Q: What are the target and the starting design, and how do they sit together?

A: The target is a DUF1488 family protein from Allopusillimonas soli, possibly a single domain of it: MGEFAKKTEAKFEDDCIRFSWDNADGRRDYEISGAALRQVFGARDNTGSELLEAFERGREQITRAVALSLNAPTDGVTELGTGDFGQEENSNGMAPP

The starting design is a minibinder with two helices: SLERRKELIESYPGLQRRAARKEIAFRKDHRKLMIKLREAARKGDEKEFRKVANQLILLIRNYGKTMAEINATMREIARELQ

Computed backbone of the complex, before any changes:
């Protein structure tokens, strides 16, 4: 298990990676779907090993998404999808003259 | 590889469990918000009504996105097992 997964207590559960984060207002639970990990962070399939490797690979973007997320939790868990990770590419590649 | 195919087949029940869990969570939160919406309407509390209505819109949209992703993943698994 990688260092980011240890820090966030990440685990594969029912086709997603569930993790926790210490926010300013307390510790919150998050999840990232297998689809998002495949589409954004390069998981090749829906297996736990591929999803955890993709989670580790995406550590910087996931950190930013947690900090920037306005998603409402459902039953106490905040879901991050593909749309929550695209802001970084826009910042870097879309600076107009 | 055979190991990857085995892991993929074994992930299918997890997708089914996730779908069931998300439906239960959605119904629970939807019921709570509908109660709040009716109460705000009964009291004439326009600010609370708008707040809860926006929460309902987001809840429904997020649930739809989640279920669409789960269904797409199930179709992908079926294709790979052909």
């Amino acid at each position: 298990m990688g260092e980011f997964a240890k820090k966030t207590e990440a685990k594969f559960e029912d086709d997603c990676i569930r993790f926790s984060w210490d926010n300013a207002d307390g510790r919150r639970d998050y999840e990232i779907s297998g689809a998002a990990l495949r589409q954004v962070f390069g998981a090749r399939d829906n297996t736990g090993s591929e999803l955890l490797e993709a989670f580790e690979r995406g550590r910087e973007q996931i950190t930013r998404a947690v900090a920037l997320s306005l998603n409402a939790p459902t039953d106490g868990v905040t879901e991050l999808g593909t749309g929550d990770f695209g802001q970084e590419e826009n910042s870097n590649g879309m600076a107009p003259p | 590889s055979l190991e990857r195919r085995k892991e993929l087949i074994e992930s299918y029940p997890g997708l089914q469990r996730r779908a069931a869990r998300k439906e239960i969570a959605f119904r629970k939160d939807h019921r709570k918000l509908m109660i709040k919406l009716r109460e705000a309407a009964r009291k004439g509390d326009e600010k609370e009504f708008r707040k809860v209505a926006n929460q309902l819109i987001l809840l429904i949209r997020n649930y739809g996105k989640t279920m669409a992703e789960i269904n797409a993943t199930m179709r992908e698994i079926a294709r790979e097992l052909q």

The prediction does not settle on a reliable placement for it on the target. Every structure and binding effect discussed here is computed rather than measured. Each mutant is built on and compared with the reference, meaning the best design so far.

Q: Is complex formation predicted to be favoured or disfavoured by R17H+R21Y?

A: Disfavoured. Two arginines in the binder's first helix give way to aromatic side chains, removing positive charge. That may suit an acid-rich target poorly, but neither design has a dependable pose, so no contact explains the result. The starting design remains the reference.

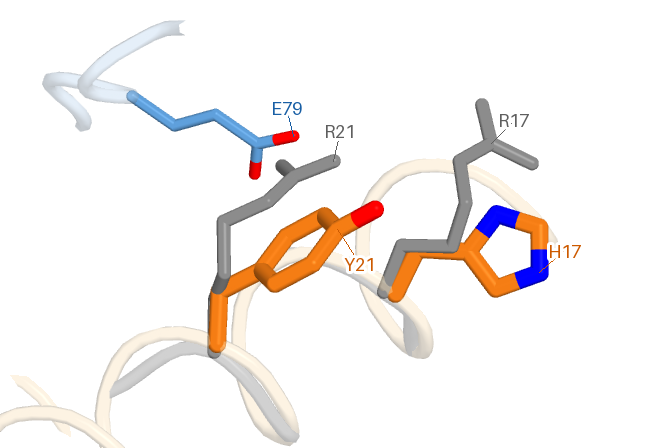
R17H and R21Y near target E79, with the old binder laid onto the new pose; in the close-ups, old side chains are gray, new ones orange and target residues blue. Only one of the repeated predictions is pictured each time, with dashes for its possible hydrogen bonds; the text follows the consensus of the predictions, so the two can differ.

Q: Does E7N+L15F show enhanced predicted affinity over the reference?

A: Yes, greatly enhanced, and the binder now takes a defined position. Both changes are in the first helix. F15 lies against the target's loop residue D15, while N7 makes no lasting contact. The broad ring may help seat the helix, and shedding a negative charge may help too, but their shares cannot be separated. This mutant becomes the reference.

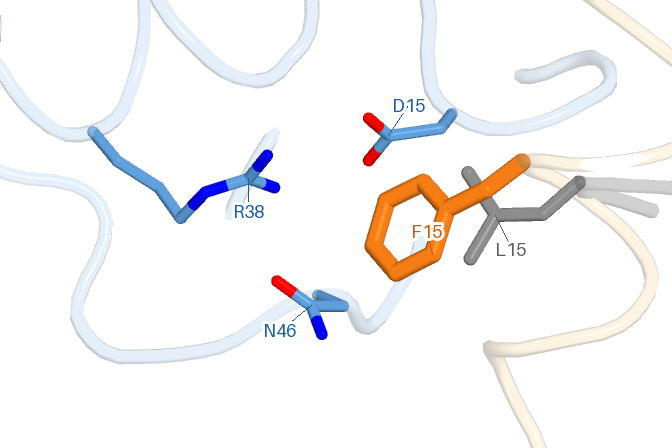
L15F with target D15, R38 and N46.

Q: Claim: E69R+E76Q is predicted to be a better binder than the reference. Agree or disagree?

A: Disagree; it is expected to bind far worse, and its placement becomes uncertain. In the second helix, the binder's E69 hydrogen-bonds to target S33 and T82, including the T82 backbone, and rests against A35. Arginine is longer and donates hydrogen bonds where glutamate accepts them. Since the binder's E76 has no regular contact, E69R is the likelier cause, though it is not tested alone.

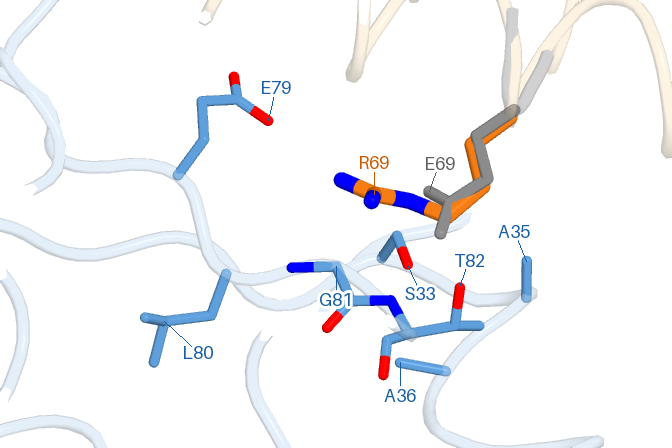
E69R laid onto the earlier design's pose, with target S33, A35, A36, E79, L80, G81 and T82.

Q: Would R27K be expected to disrupt binding?

A: No, predicted binding looks undisturbed. Neither side chain at this first-helix position stays in touch with the target, and the charge is preserved. The reference keeps R27.

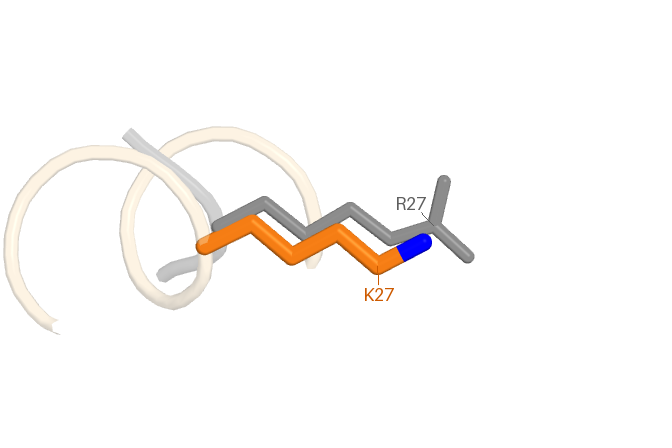
R27K, with no target residue close enough to be drawn.

Q: Explain what D29S+K65R does to binding in the model.

A: It enhances predicted binding. In the first helix, the binder's D29 touches target T74 and hydrogen-bonds to the backbone of D75, but sits near that residue's negative charge. Serine keeps the hydrogen bond without the repulsion. In the second helix, K65 only grazes target N71 and D84, whereas R65 forms a salt bridge with D84.

Elsewhere, binder R21 comes to rest on target E13, while binder R18 loses its salt bridge to E79 and binder N62 its hydrogen bond to the A72 backbone. Either change could account for the gain, and both enter the reference.

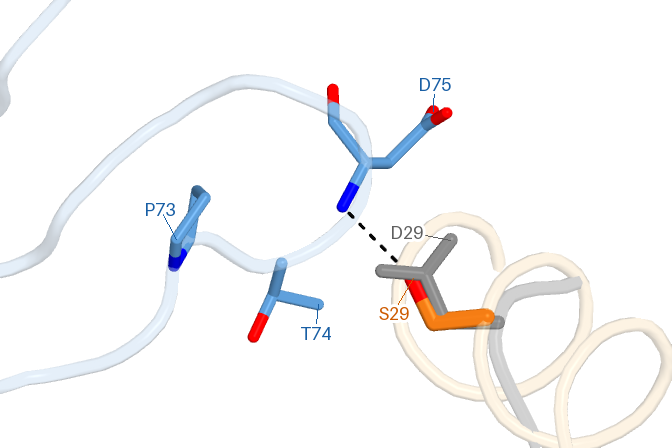
D29S with target P73, T74 and D75.

Q: True or false: S11L+L59A would outperform the reference in predicted binding.

A: False, it would fall far short, with no reliable pose. The binder's S11, in the first helix, sits against target N46 and hydrogen-bonds to it, which a leucine side chain cannot do. Its L59, in the second helix, leans on target T74, and alanine has much less reach. This pair alone cannot show which matters more.

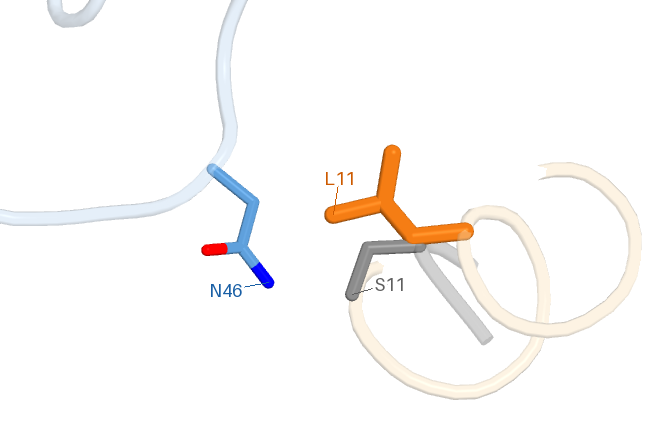
S11L with target N46.

Q: Is complex formation predicted to be favoured or disfavoured by L59A alone?

A: Strongly disfavoured. A59 no longer holds contact with target T74. Binder S29 also loses its hydrogen bond to the D75 backbone, and binder R21 leaves target E13. Leucine's nonpolar bulk against the target loop seems to steady the wider interface. This change is enough for a large loss, so the cost of S11L remains unknown.

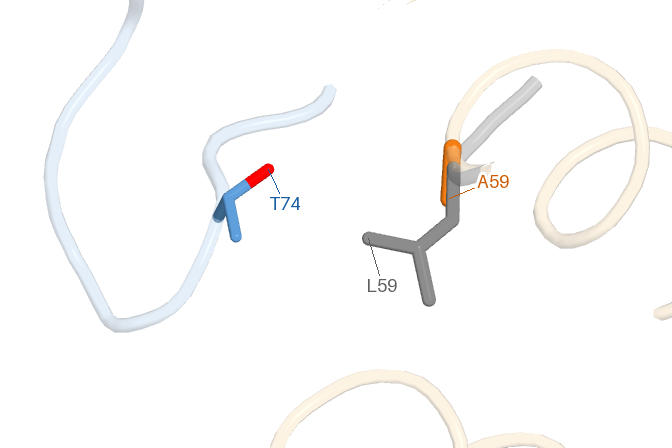
L59A with target T74.

Q: Does T66V show enhanced computed affinity over the reference?

A: Yes, enhanced. In the second helix, the binder's T66 hydrogen-bonds to E79 on a target strand. Valine, similar in shape but nonpolar, packs against E79 instead. Binder N62 now hydrogen-bonds to E79 and binder R65 to its backbone, although binder A25 stops packing against target D75. The neighbours appear to take over the polar role, and valine is carried forward.

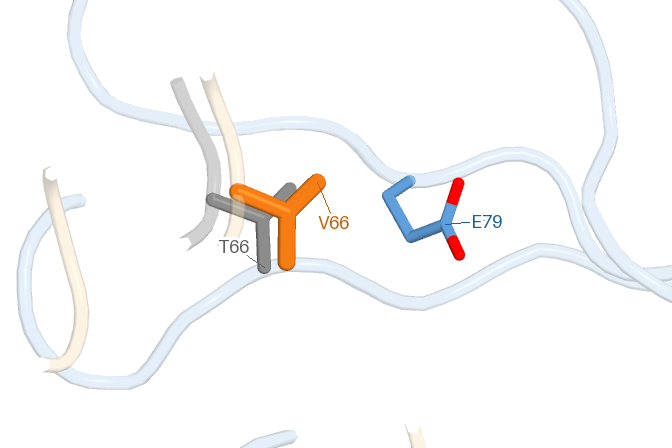
T66V with target E79.

Q: Claim: K22H+A25S is predicted to bind better than the reference. Agree or disagree?

A: Disagree; it is modelled as much worse and finds no settled position. Both sites are in the first helix. The binder's K22 lies against target E31 and E79 and forms salt bridges with them, which a shorter, mostly neutral histidine is unlikely to maintain. A25 only brushes target T74 and D75, and serine adds a hydroxyl there. The pair does not separate these effects.

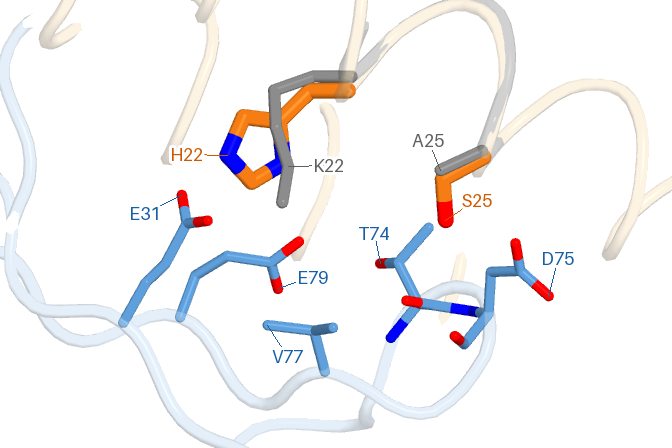
K22H and A25S laid onto the earlier design's pose, with target E31, T74, D75, V77 and E79.

Q: Would F26N+N62F be expected to disrupt binding?

A: Yes, predicted binding is severely disrupted and the pose becomes unreliable. The binder's N62 hydrogen-bonds to target T74 and E79, and phenylalanine replaces its amide with a bulky ring that cannot do so. F26, in the first helix, hardly reaches target T74, but might support the binder's own fold. Either change could contribute.

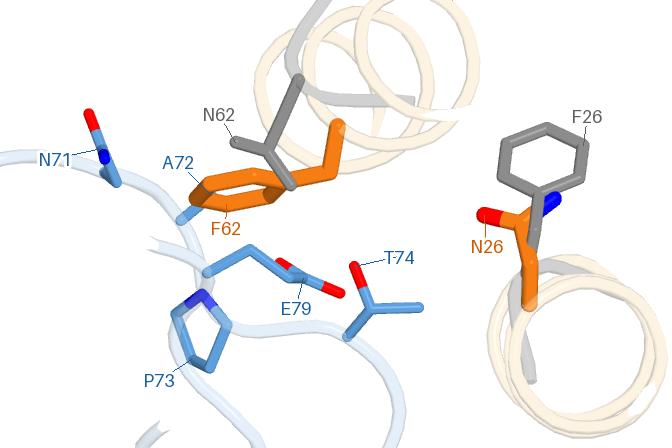
F26N and N62F laid onto the earlier design's pose, with target N71, A72, P73, T74 and E79.

Q: Explain what R18E+F26I does to modelled binding.

A: It greatly impairs predicted binding, leaving no clear placement. From the first helix, the binder's R18 stretches across target D14, C16 and S33 and forms a salt bridge with E31. Glutamate would put a negative charge among those acids. Repulsion is a plausible cause, but losing the F26 ring may matter as well.

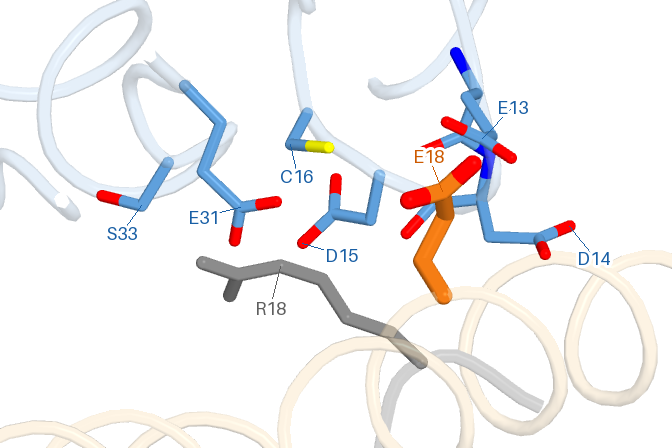
R18E laid onto the earlier design's pose, with target E13, D14, D15, C16, E31 and S33.

Q: True or false: K28R would outperform the reference in predicted binding.

A: False, the two would roughly tie. At this first-helix position, lysine and arginine each lie against target D75 and form a salt bridge with it. Either positive side chain seems to serve, and K28 stays.

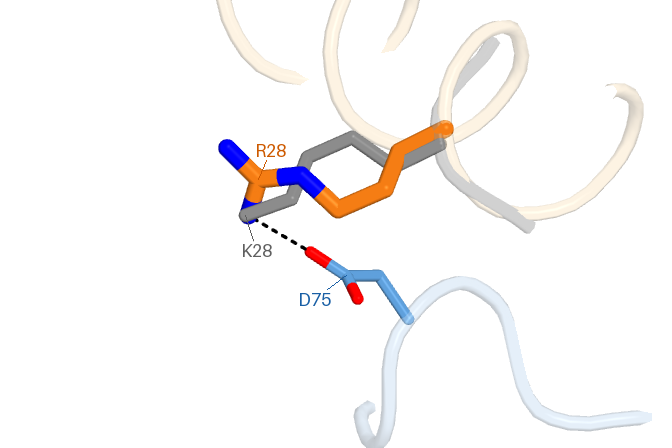
K28R with target D75.

Q: Is complex formation predicted to be favoured or disfavoured by K32R?

A: Neither; it is about the same. The binder's K32, further along the first helix, merely skims target D75, and arginine makes no persistent contact. Little appears to be at stake, and the reference is unchanged.

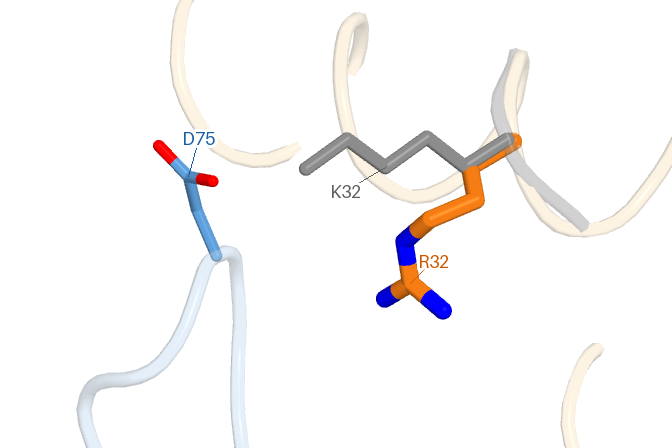
K32R with target D75.

Q: Does R18M+A25S show enhanced predicted affinity over the reference?

A: No, it is sharply diminished, and the pose is uncertain. Methionine offers a long chain for packing, but lacks the charge that pairs binder R18 with target E31. Serine again adds a polar group beside target T74 and D75. With both present, neither can be singled out.

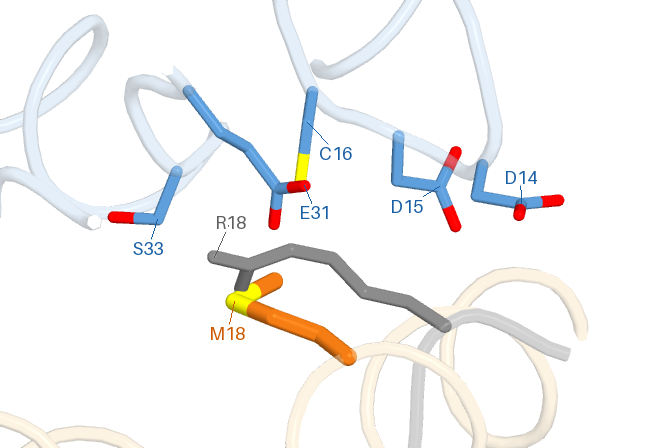
R18M with target D14, D15, C16, E31 and S33.

Q: Claim: A25S alone is predicted to bind better than the reference. Agree or disagree?

A: Disagree; it is expected to bind far worse. Alanine's light touch on target T74 and D75 disappears with serine. Binder K28 also loses its packing and salt bridge with D75, and binder F15 parts from target N46. The hydroxyl may disturb how the helix meets the loop. This change could by itself explain both earlier mutants containing it, so they say little about K22H or R18M.

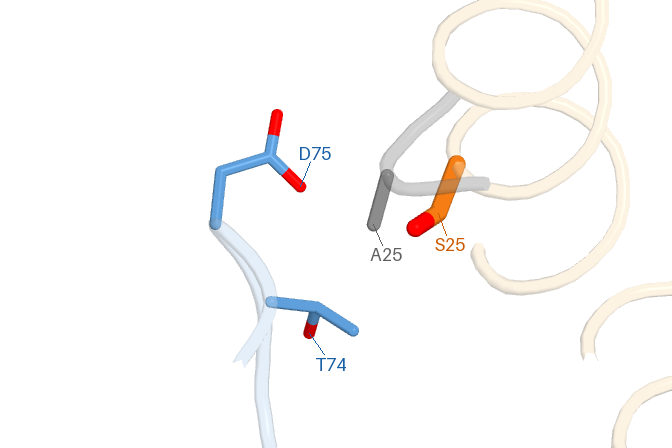
A25S with target T74 and D75.

Q: Would A25L be expected to disrupt binding?

A: Yes, predicted binding drops steeply. Leucine makes only glancing contact with target D75, while binder F15, R21 and K28 lose their packing against target N46, E13 and D75, respectively. Since both a polar and a nonpolar replacement fare badly, the position probably has little room for anything larger than alanine, though its sparse contacts do not establish that.

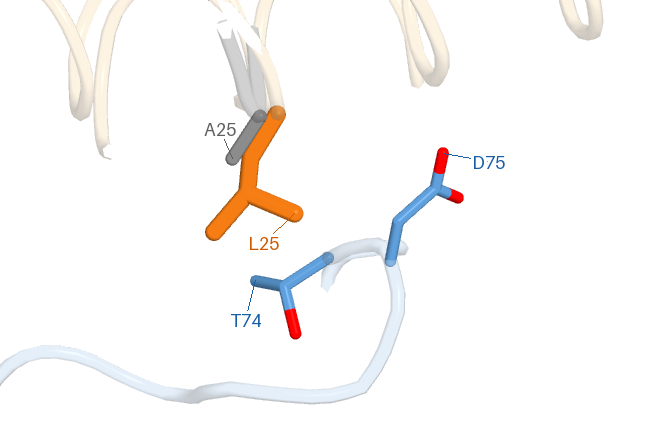
A25L with target T74 and D75.

Q: Which design comes out best overall?

A: The one carrying E7N+L15F+D29S+K65R+T66V: SLERRKNLIESYPGFQRRAARKEIAFRKSHRKLMIKLREAARKGDEKEFRKVANQLILLIRNYGRVMAEINATMREIARELQ

It is predicted to bind far better than the starting design, with a confidently modelled interface.

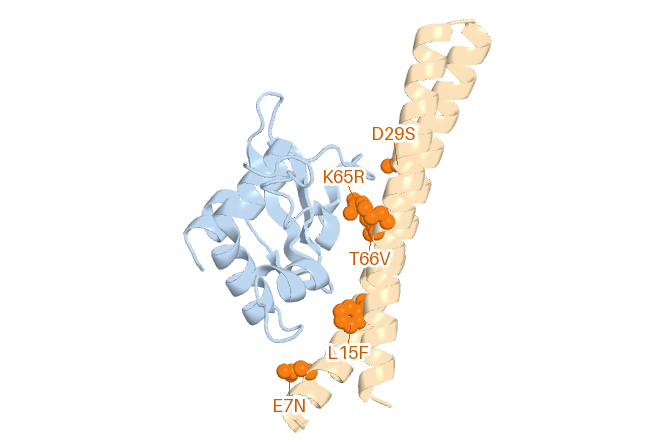
The whole final complex, with the target pale blue, the binder pale orange and side chains that differ from the start as orange spheres.

Q: What does this target want from a binder?

A: The predictions favour long, positive side chains facing its acidic residues. Binder R17 pairs with target D14, R21 with E13 and D14, R18 with E31, K22 with E31 and E79, and R65 with D84. Lysine or arginine at binder position 28 serves target D75.

They also favour nonpolar packing, with binder F15 on target D15 and N46, L59 on T74, and V66 on E79. Hydrogen bonds complete the interface: binder S11 to target N46, S29 to the D75 backbone, N62 to T74 and E79, and E69 to S33 and T82. Many of these roles rest on modelled contacts and paired changes, so their individual weight is uncertain.

The clearest things to avoid are shortening binder L59 to alanine and enlarging A25. The predictions also suggest, less directly, keeping acids away from binder positions 18 and 29 and not reversing the charge of E69.